Researcher: The target is the copper chaperone CopZ from Kribbella: MNTQTFRVLGMTCVHCVDFVSAELERLPGITSVEVDLPAGSVTLTSTHHLTATQIRSAVEEAGYDLPAPTD

The starting antibody Fv, numbered sequentially along each chain, is: VH: EVQLVESGGGLVKPGGSLRLSCAASGFTFSSYYMHWVRQTPEKRLEWVATINRNGLNKYFPDSVKGRFTISRDNAKNSLYLQMNSLRAEDTAVYYCARSNIDRDGYGVYGMDVWGQGTTVTVSS VL: DIVMTQTPLSLSVTPGQPASISCKSSQRLLEIKGKTYFNWYLQKPGQSPQLLIYYVSKRLSGVPDRFSGSGSGTDFTLKISRVEAEDVGVYYCMQDLLLPFTFGGGTKVEIK

Modeller: All the structures and binding outcomes discussed here are computed predictions, not measurements.

Researcher: With H: and L: marking the binder's heavy and light chains, and target residues left unprefixed, is H:R103N deleterious to binding?

Modeller: No, it is predicted to be neutral. The arginine, in CDR-H3, only grazes D18, F19 and A22 on a target helix, and the shorter asparagine makes no lasting contact. Such a light touch apparently contributes little in this design. The start remains the running best.

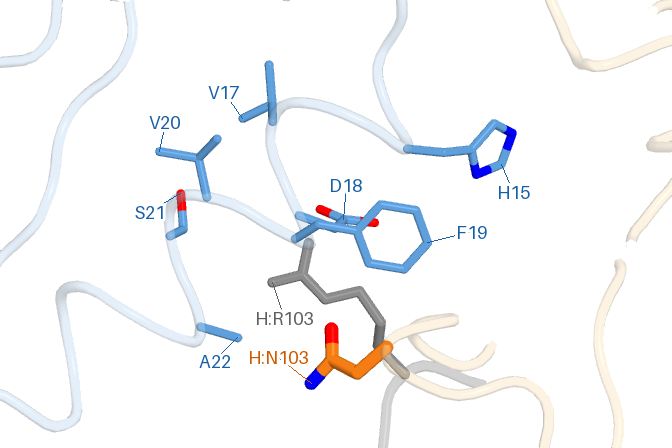
H:R103N beside target residues including D18, F19 and A22, with the old side chain gray, the new one orange and the target blue. Only one of the repeated predictions is pictured each time, with dashes for its possible hydrogen bonds; a bond that most other predictions lack is treated as absent in the text.

Researcher: Rate H:N57Y as positive, negative, or null for affinity.

Modeller: Negative, by the prediction. H:N57 in CDR-H2 rests against V35, on a target strand, and hydrogen-bonds to its backbone. With tyrosine, the binder cannot be placed reliably. A compact amide suits an exposed strand backbone, and a large ring probably cannot reproduce that geometry. The asparagine stays.

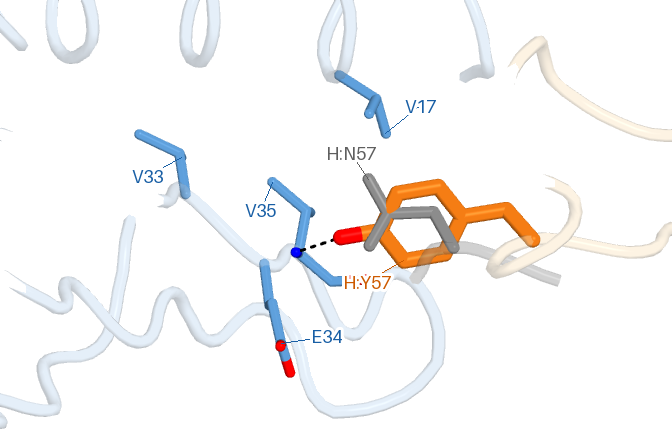
H:N57Y with target residues V17, V33, E34 and V35.

Researcher: What verdict would you give L:L98P?

Modeller: Neutral; predicted binding is flat. This CDR-L3 leucine lies against T12 in a target loop, whereas proline has no consistent partner. Elsewhere, L:L97 picks up C13 and H:R103 picks up A22, while H:L56 loses E34. The gains and losses may offset one another, and the mutation is not carried forward.

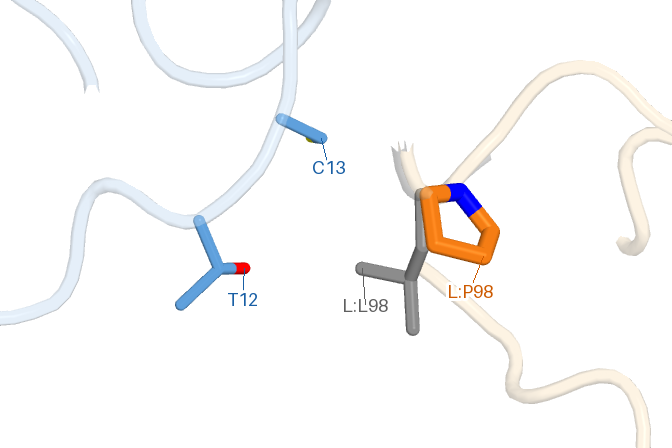
L:L98P with target residues T12 and C13.

Researcher: Can you tell me whether L:K33F damages the interface?

Modeller: Yes, binding is expected to suffer. L:K33 in CDR-L1 lies along F19 and hydrogen-bonds to the backbone of A62. Lysine can do both because it has a flexible hydrocarbon stem and an amino tip. Phenylalanine has no side-chain donor, which may explain the loss, though the variant's binding geometry is uncertain. The lysine is retained.

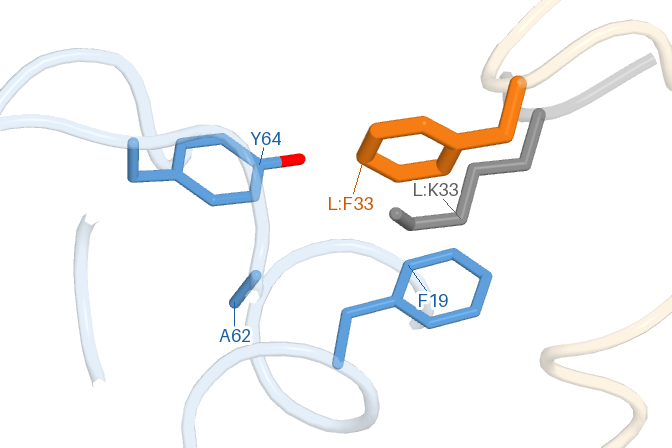
L:K33F with target residues F19, A62 and Y64.

Researcher: Is L:Y37S/L:F101E likely to be harmful to binding?

Modeller: Yes, it is predicted to be very harmful. L:Y37 in CDR-L1 sits against H15, and L:F101 in CDR-L3 against the neighbouring V14. The variant has no dependable docking arrangement. Serine removes a ring from beside the histidine, and glutamate puts a charge by a nonpolar valine. Either could be costly, but their shares cannot be separated. The start is still the running best.

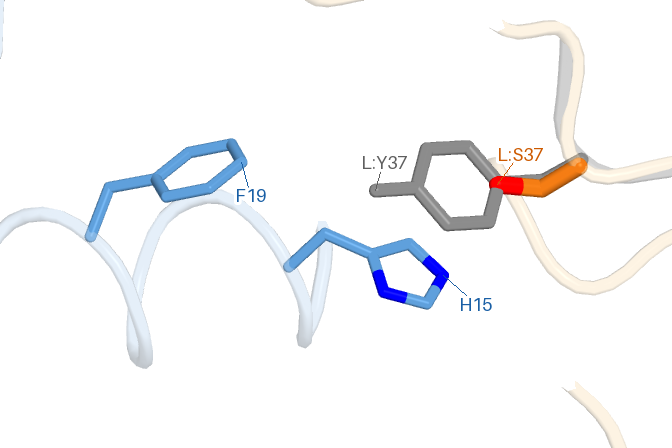
L:Y37S with target residues H15 and F19, the variant superimposed on the earlier design's pose.

Researcher: Is H:V108Q deleterious to binding?

Modeller: No; it is computed to be advantageous. The valine in CDR-H3 only brushes H15 and D18, and glutamine has no persistent target contact in this model. H:R103 does settle against A22, so the effect could be indirect, through the loop's shape, but the contacts do not clearly explain it. This variant becomes the running best.

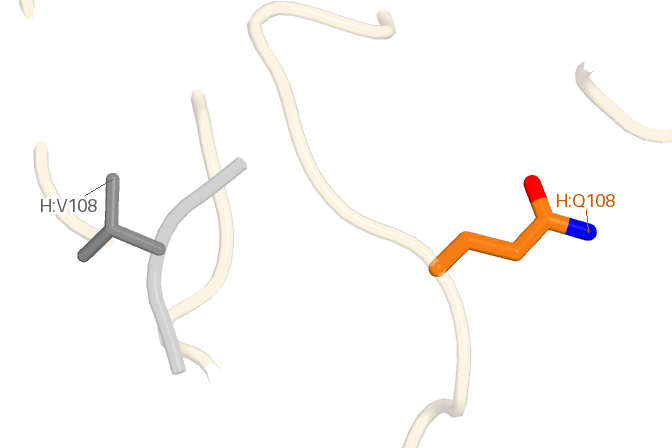
H:V108Q, with the old binder superimposed on the new pose and no target residue near enough to draw.

Researcher: Is H:Y59R positive, negative, or null for affinity?

Modeller: Strongly negative, as modelled. H:Y59 in CDR-H2 covers V14 and L37, both nonpolar, and with arginine no trustworthy complex emerges. The likely problem is exchanging a ring that fits a hydrophobic patch for a flexible, charged side chain that prefers water. The tyrosine stays.

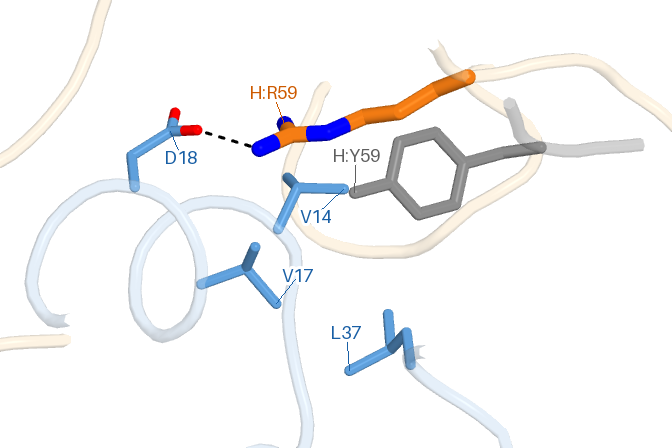
H:Y59R with target residues V14, V17, D18 and L37.

Researcher: What is your verdict on L:K33W?

Modeller: Very unfavourable; predicted binding falls sharply. The lysine's hold on F19 and the A62 backbone gives way to a complex too uncertain to read. Tryptophan has a hydrogen-bond donor, but it is fixed in a bulky ring system that probably cannot reach the backbone as lysine does. The running best is unchanged.

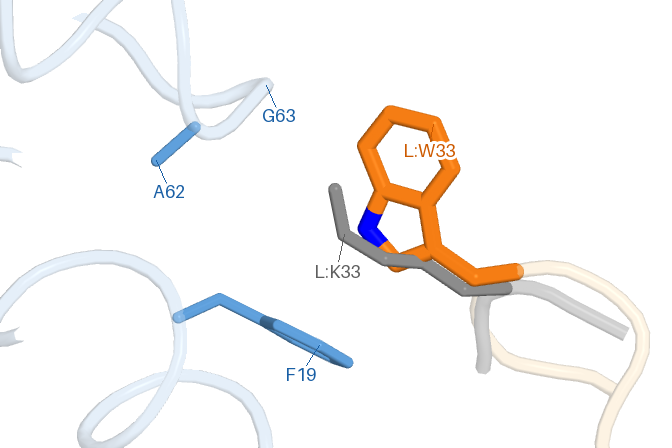
L:K33W with target residues F19, A62 and G63.

Researcher: Does L:F101Y damage the interface?

Modeller: No, it is predicted to benefit binding. Phenylalanine here rests against V14, while tyrosine lightly touches V14 and H15. The ring is preserved, and the added hydroxyl may suit the more polar surroundings of the histidine, although no hydrogen bond from it to the target appears and these faint contacts leave the gain unexplained. L:F101Y joins H:V108Q in the running best.

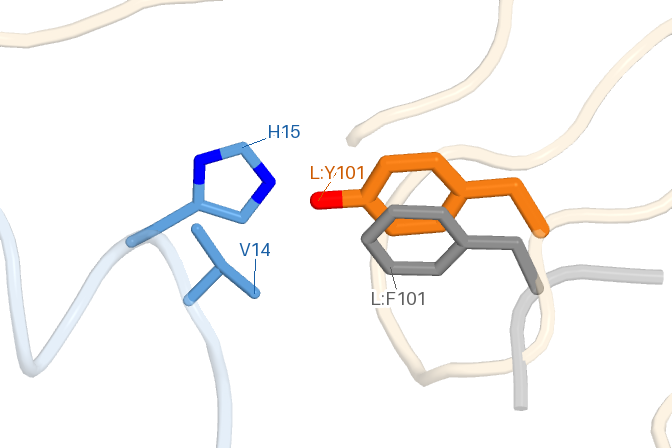
L:F101Y with target residues V14 and H15.

Researcher: Is L:Y37I likely to be harmful?

Modeller: Yes, a large loss of binding is predicted. Tyrosine lies against H15, and with isoleucine the binder finds no convincing placement. Because this mutation comes alone, it shows that the position is sensitive in its own right. Hydrophobicity seems insufficient: a flat ring probably supports the histidine in a way a shorter, branched side chain cannot. L:Y37 is kept.

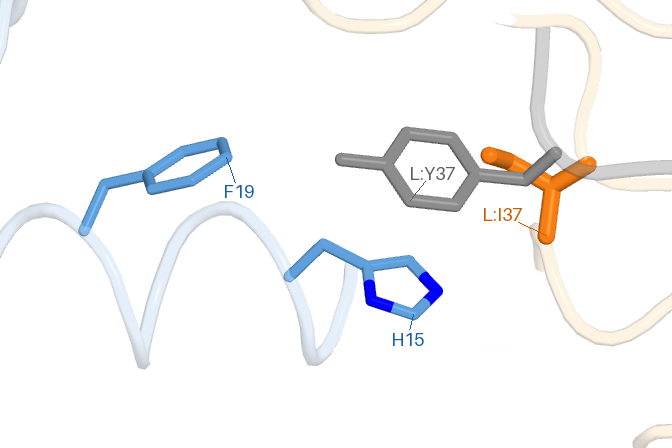
L:Y37I with target residues H15 and F19.

Researcher: Is the reversion H:Q108V deleterious?

Modeller: Yes, deleterious in the prediction. In the running best, which now includes L:Y101, H:Q108 hydrogen-bonds to H15 through both its backbone and its side chain. Valine keeps no stable target contact. L:I32 also loses C13, although H:R53 gains a salt bridge to E25. Glutamine is thus preferred in both comparisons, and it stays. Its bonds to H15 may help, but they are absent when it first enters the design, so they are unlikely to be the whole reason.

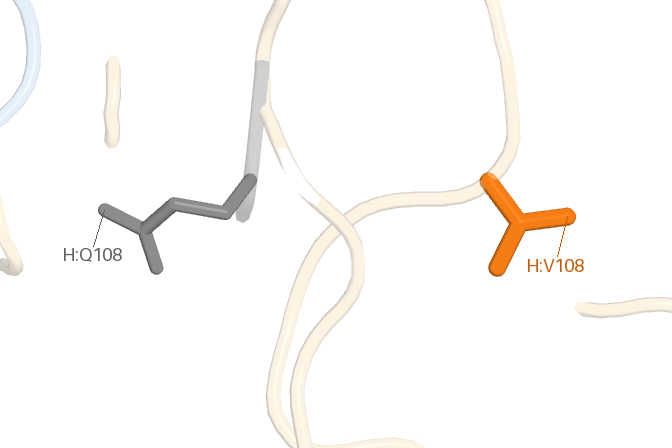
H:Q108V, with the old binder overlaid on the new pose and no target residue within drawing range.

Researcher: How would you rate L:K33V for affinity?

Modeller: Negative, according to the model. Valine still meets F19, but the hydrogen bond to the A62 backbone is gone. That suggests nonpolar contact with F19 is only part of the job, and that lysine's reach and polar tip matter, consistent with the phenylalanine and tryptophan variants. The running best keeps lysine.

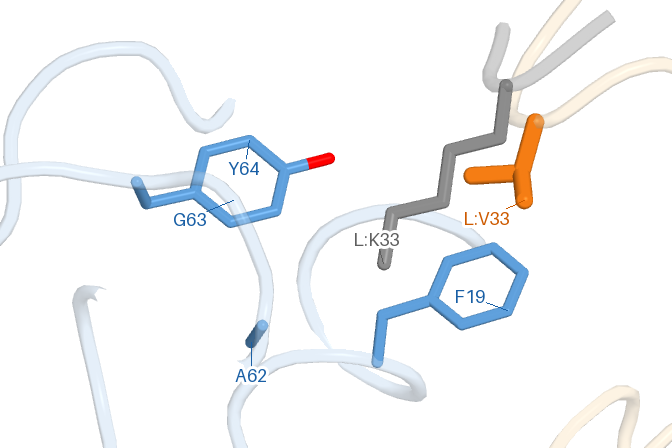
L:K33V with target residues F19, A62, G63 and Y64.

Researcher: What verdict would you give H:N52D/H:I101M?

Modeller: Highly favourable; predicted binding rises a great deal. At H:52 in CDR-H2, neither asparagine nor aspartate consistently touches the target. Nor does H:I101 in CDR-H3, but methionine there nestles against V14, H15 and D18. Meanwhile H:N57 gains a hydrogen bond to the V33 backbone, and H:Y59 loses L37.

Methionine's longer, unbranched side chain plausibly reaches a helix surface that isoleucine misses. The aspartate could also act indirectly on its loop, however, and neither mutation is tested alone, so the credit belongs to the pair. Both enter the running best.

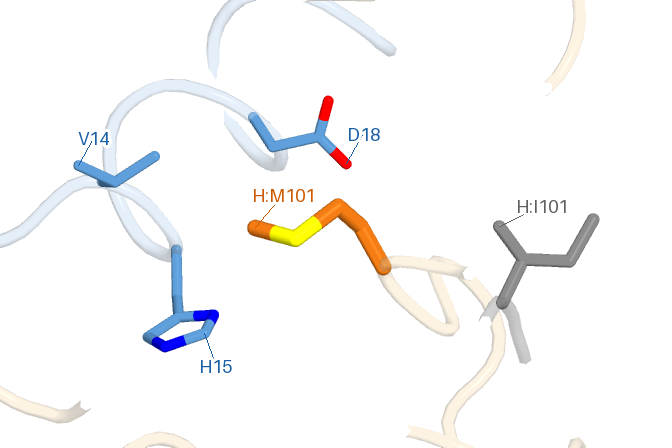
H:I101M with target residues V14, H15 and D18, the old binder superimposed on the new pose.

Researcher: Would you be able to tell me whether L:L98F damages the interface?

Modeller: It does not; binding is expected to hold. The leucine now only skims T12 and C13. Phenylalanine skims T12, and the adjacent L:L97 gains contact with C13. Together with the proline variant, this points to a tolerant position at the rim of the interface. The running best retains leucine.

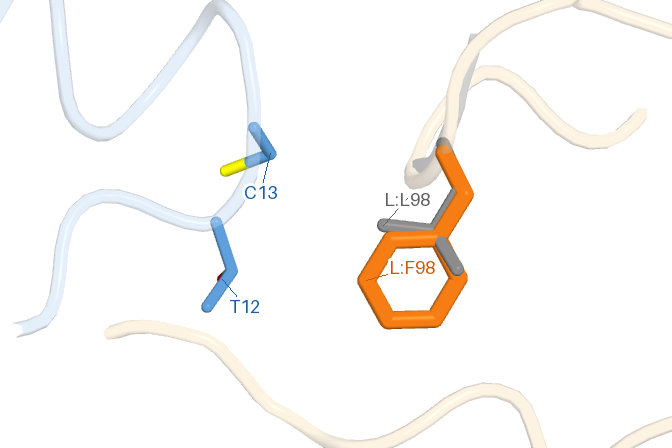
L:L98F with target residues T12 and C13.

Researcher: Is H:L56K likely to be harmful to binding?

Modeller: Yes, it is predicted to be harmful. The CDR-H2 leucine leans on E34 in the target strand. Lysine might seem a natural partner for glutamate, but it lies against S32 instead and forms no salt bridge. A new hydrogen bond from H:Y106 to R26 does not make up the difference. Leucine may be useful for covering the hydrocarbon part of E34, and it stays.

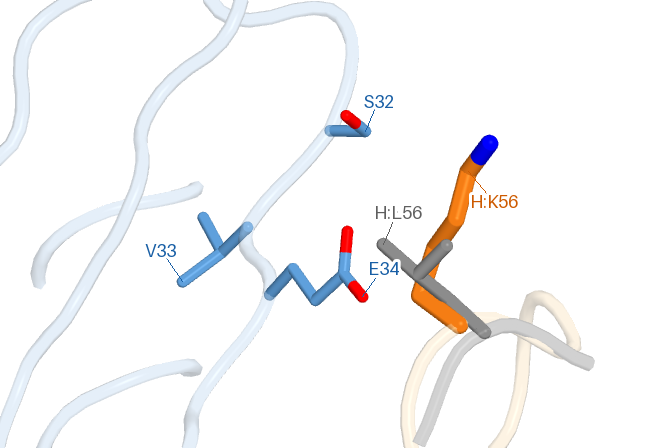
H:L56K with target residues S32, V33 and E34.

Researcher: Is L:K33G/L:Y37G deleterious to binding?

Modeller: Yes, severely so in the prediction. It strips CDR-L1 of the side chains that meet F19, the A62 backbone and H15, and the binder's position becomes unreliable. Glycines may also loosen the loop. The loss cannot be divided between the mutations, though it agrees with the sensitivity of each position to other substitutions. Neither is adopted.

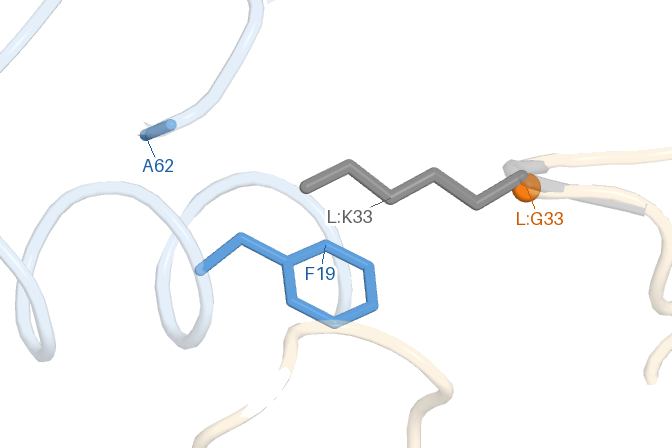
L:K33G with target residues F19 and A62, the variant overlaid on the earlier design's pose.

Researcher: Which design is best overall?

Modeller: The one carrying H:N52D/H:I101M/H:V108Q/L:F101Y: VH: EVQLVESGGGLVKPGGSLRLSCAASGFTFSSYYMHWVRQTPEKRLEWVATIDRNGLNKYFPDSVKGRFTISRDNAKNSLYLQMNSLRAEDTAVYYCARSNMDRDGYGQYGMDVWGQGTTVTVSS VL: DIVMTQTPLSLSVTPGQPASISCKSSQRLLEIKGKTYFNWYLQKPGQSPQLLIYYVSKRLSGVPDRFSGSGSGTDFTLKISRVEAEDVGVYYCMQDLLLPYTFGGGTKVEIK

Its predicted binding is far better than the start's, and its interface is modelled with confidence.

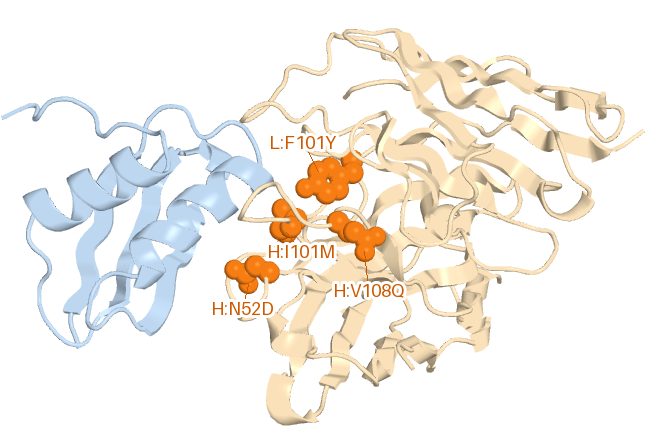
The whole final complex, with the target pale blue, the binder pale orange and the side chains that differ from the start as orange spheres.

Researcher: What does this target want from a binder?

Modeller: The predictions favour close coverage of the helix bearing V14, H15, D18 and F19. In the final design, V14 meets the nonpolar surfaces of H:Y59, H:M101 and L:L99. H15 lies against L:Y37, H:M101 and H:Y109, with hydrogen bonds to H:Y109 and the backbone of L:D96. D18 takes a hydrogen bond from H:Y33 and salt bridges from H:R53 and H:R103. That last arginine also pairs with E25, so its neutral replacement in the starting design may not carry over.

Around this core, the predictions favour side chains that bond to the target's backbone: a compact amide at H:57 for V33 and V35, and lysine at L:33, reaching past F19 to A62. Leucine is preferred to lysine at H:56, despite the nearby glutamate. They also favour methionine at H:101 together with aspartate at H:52, glutamine at H:108 and tyrosine at L:101, although only the methionine has clear target contacts in the final model.

L:98 appears to have room for variation. To preserve predicted binding, avoid aromatic or short side chains at L:33, a bulky ring at H:57, a positive charge at H:59 beside the hydrophobic patch, and loss of the aromatic ring at L:37.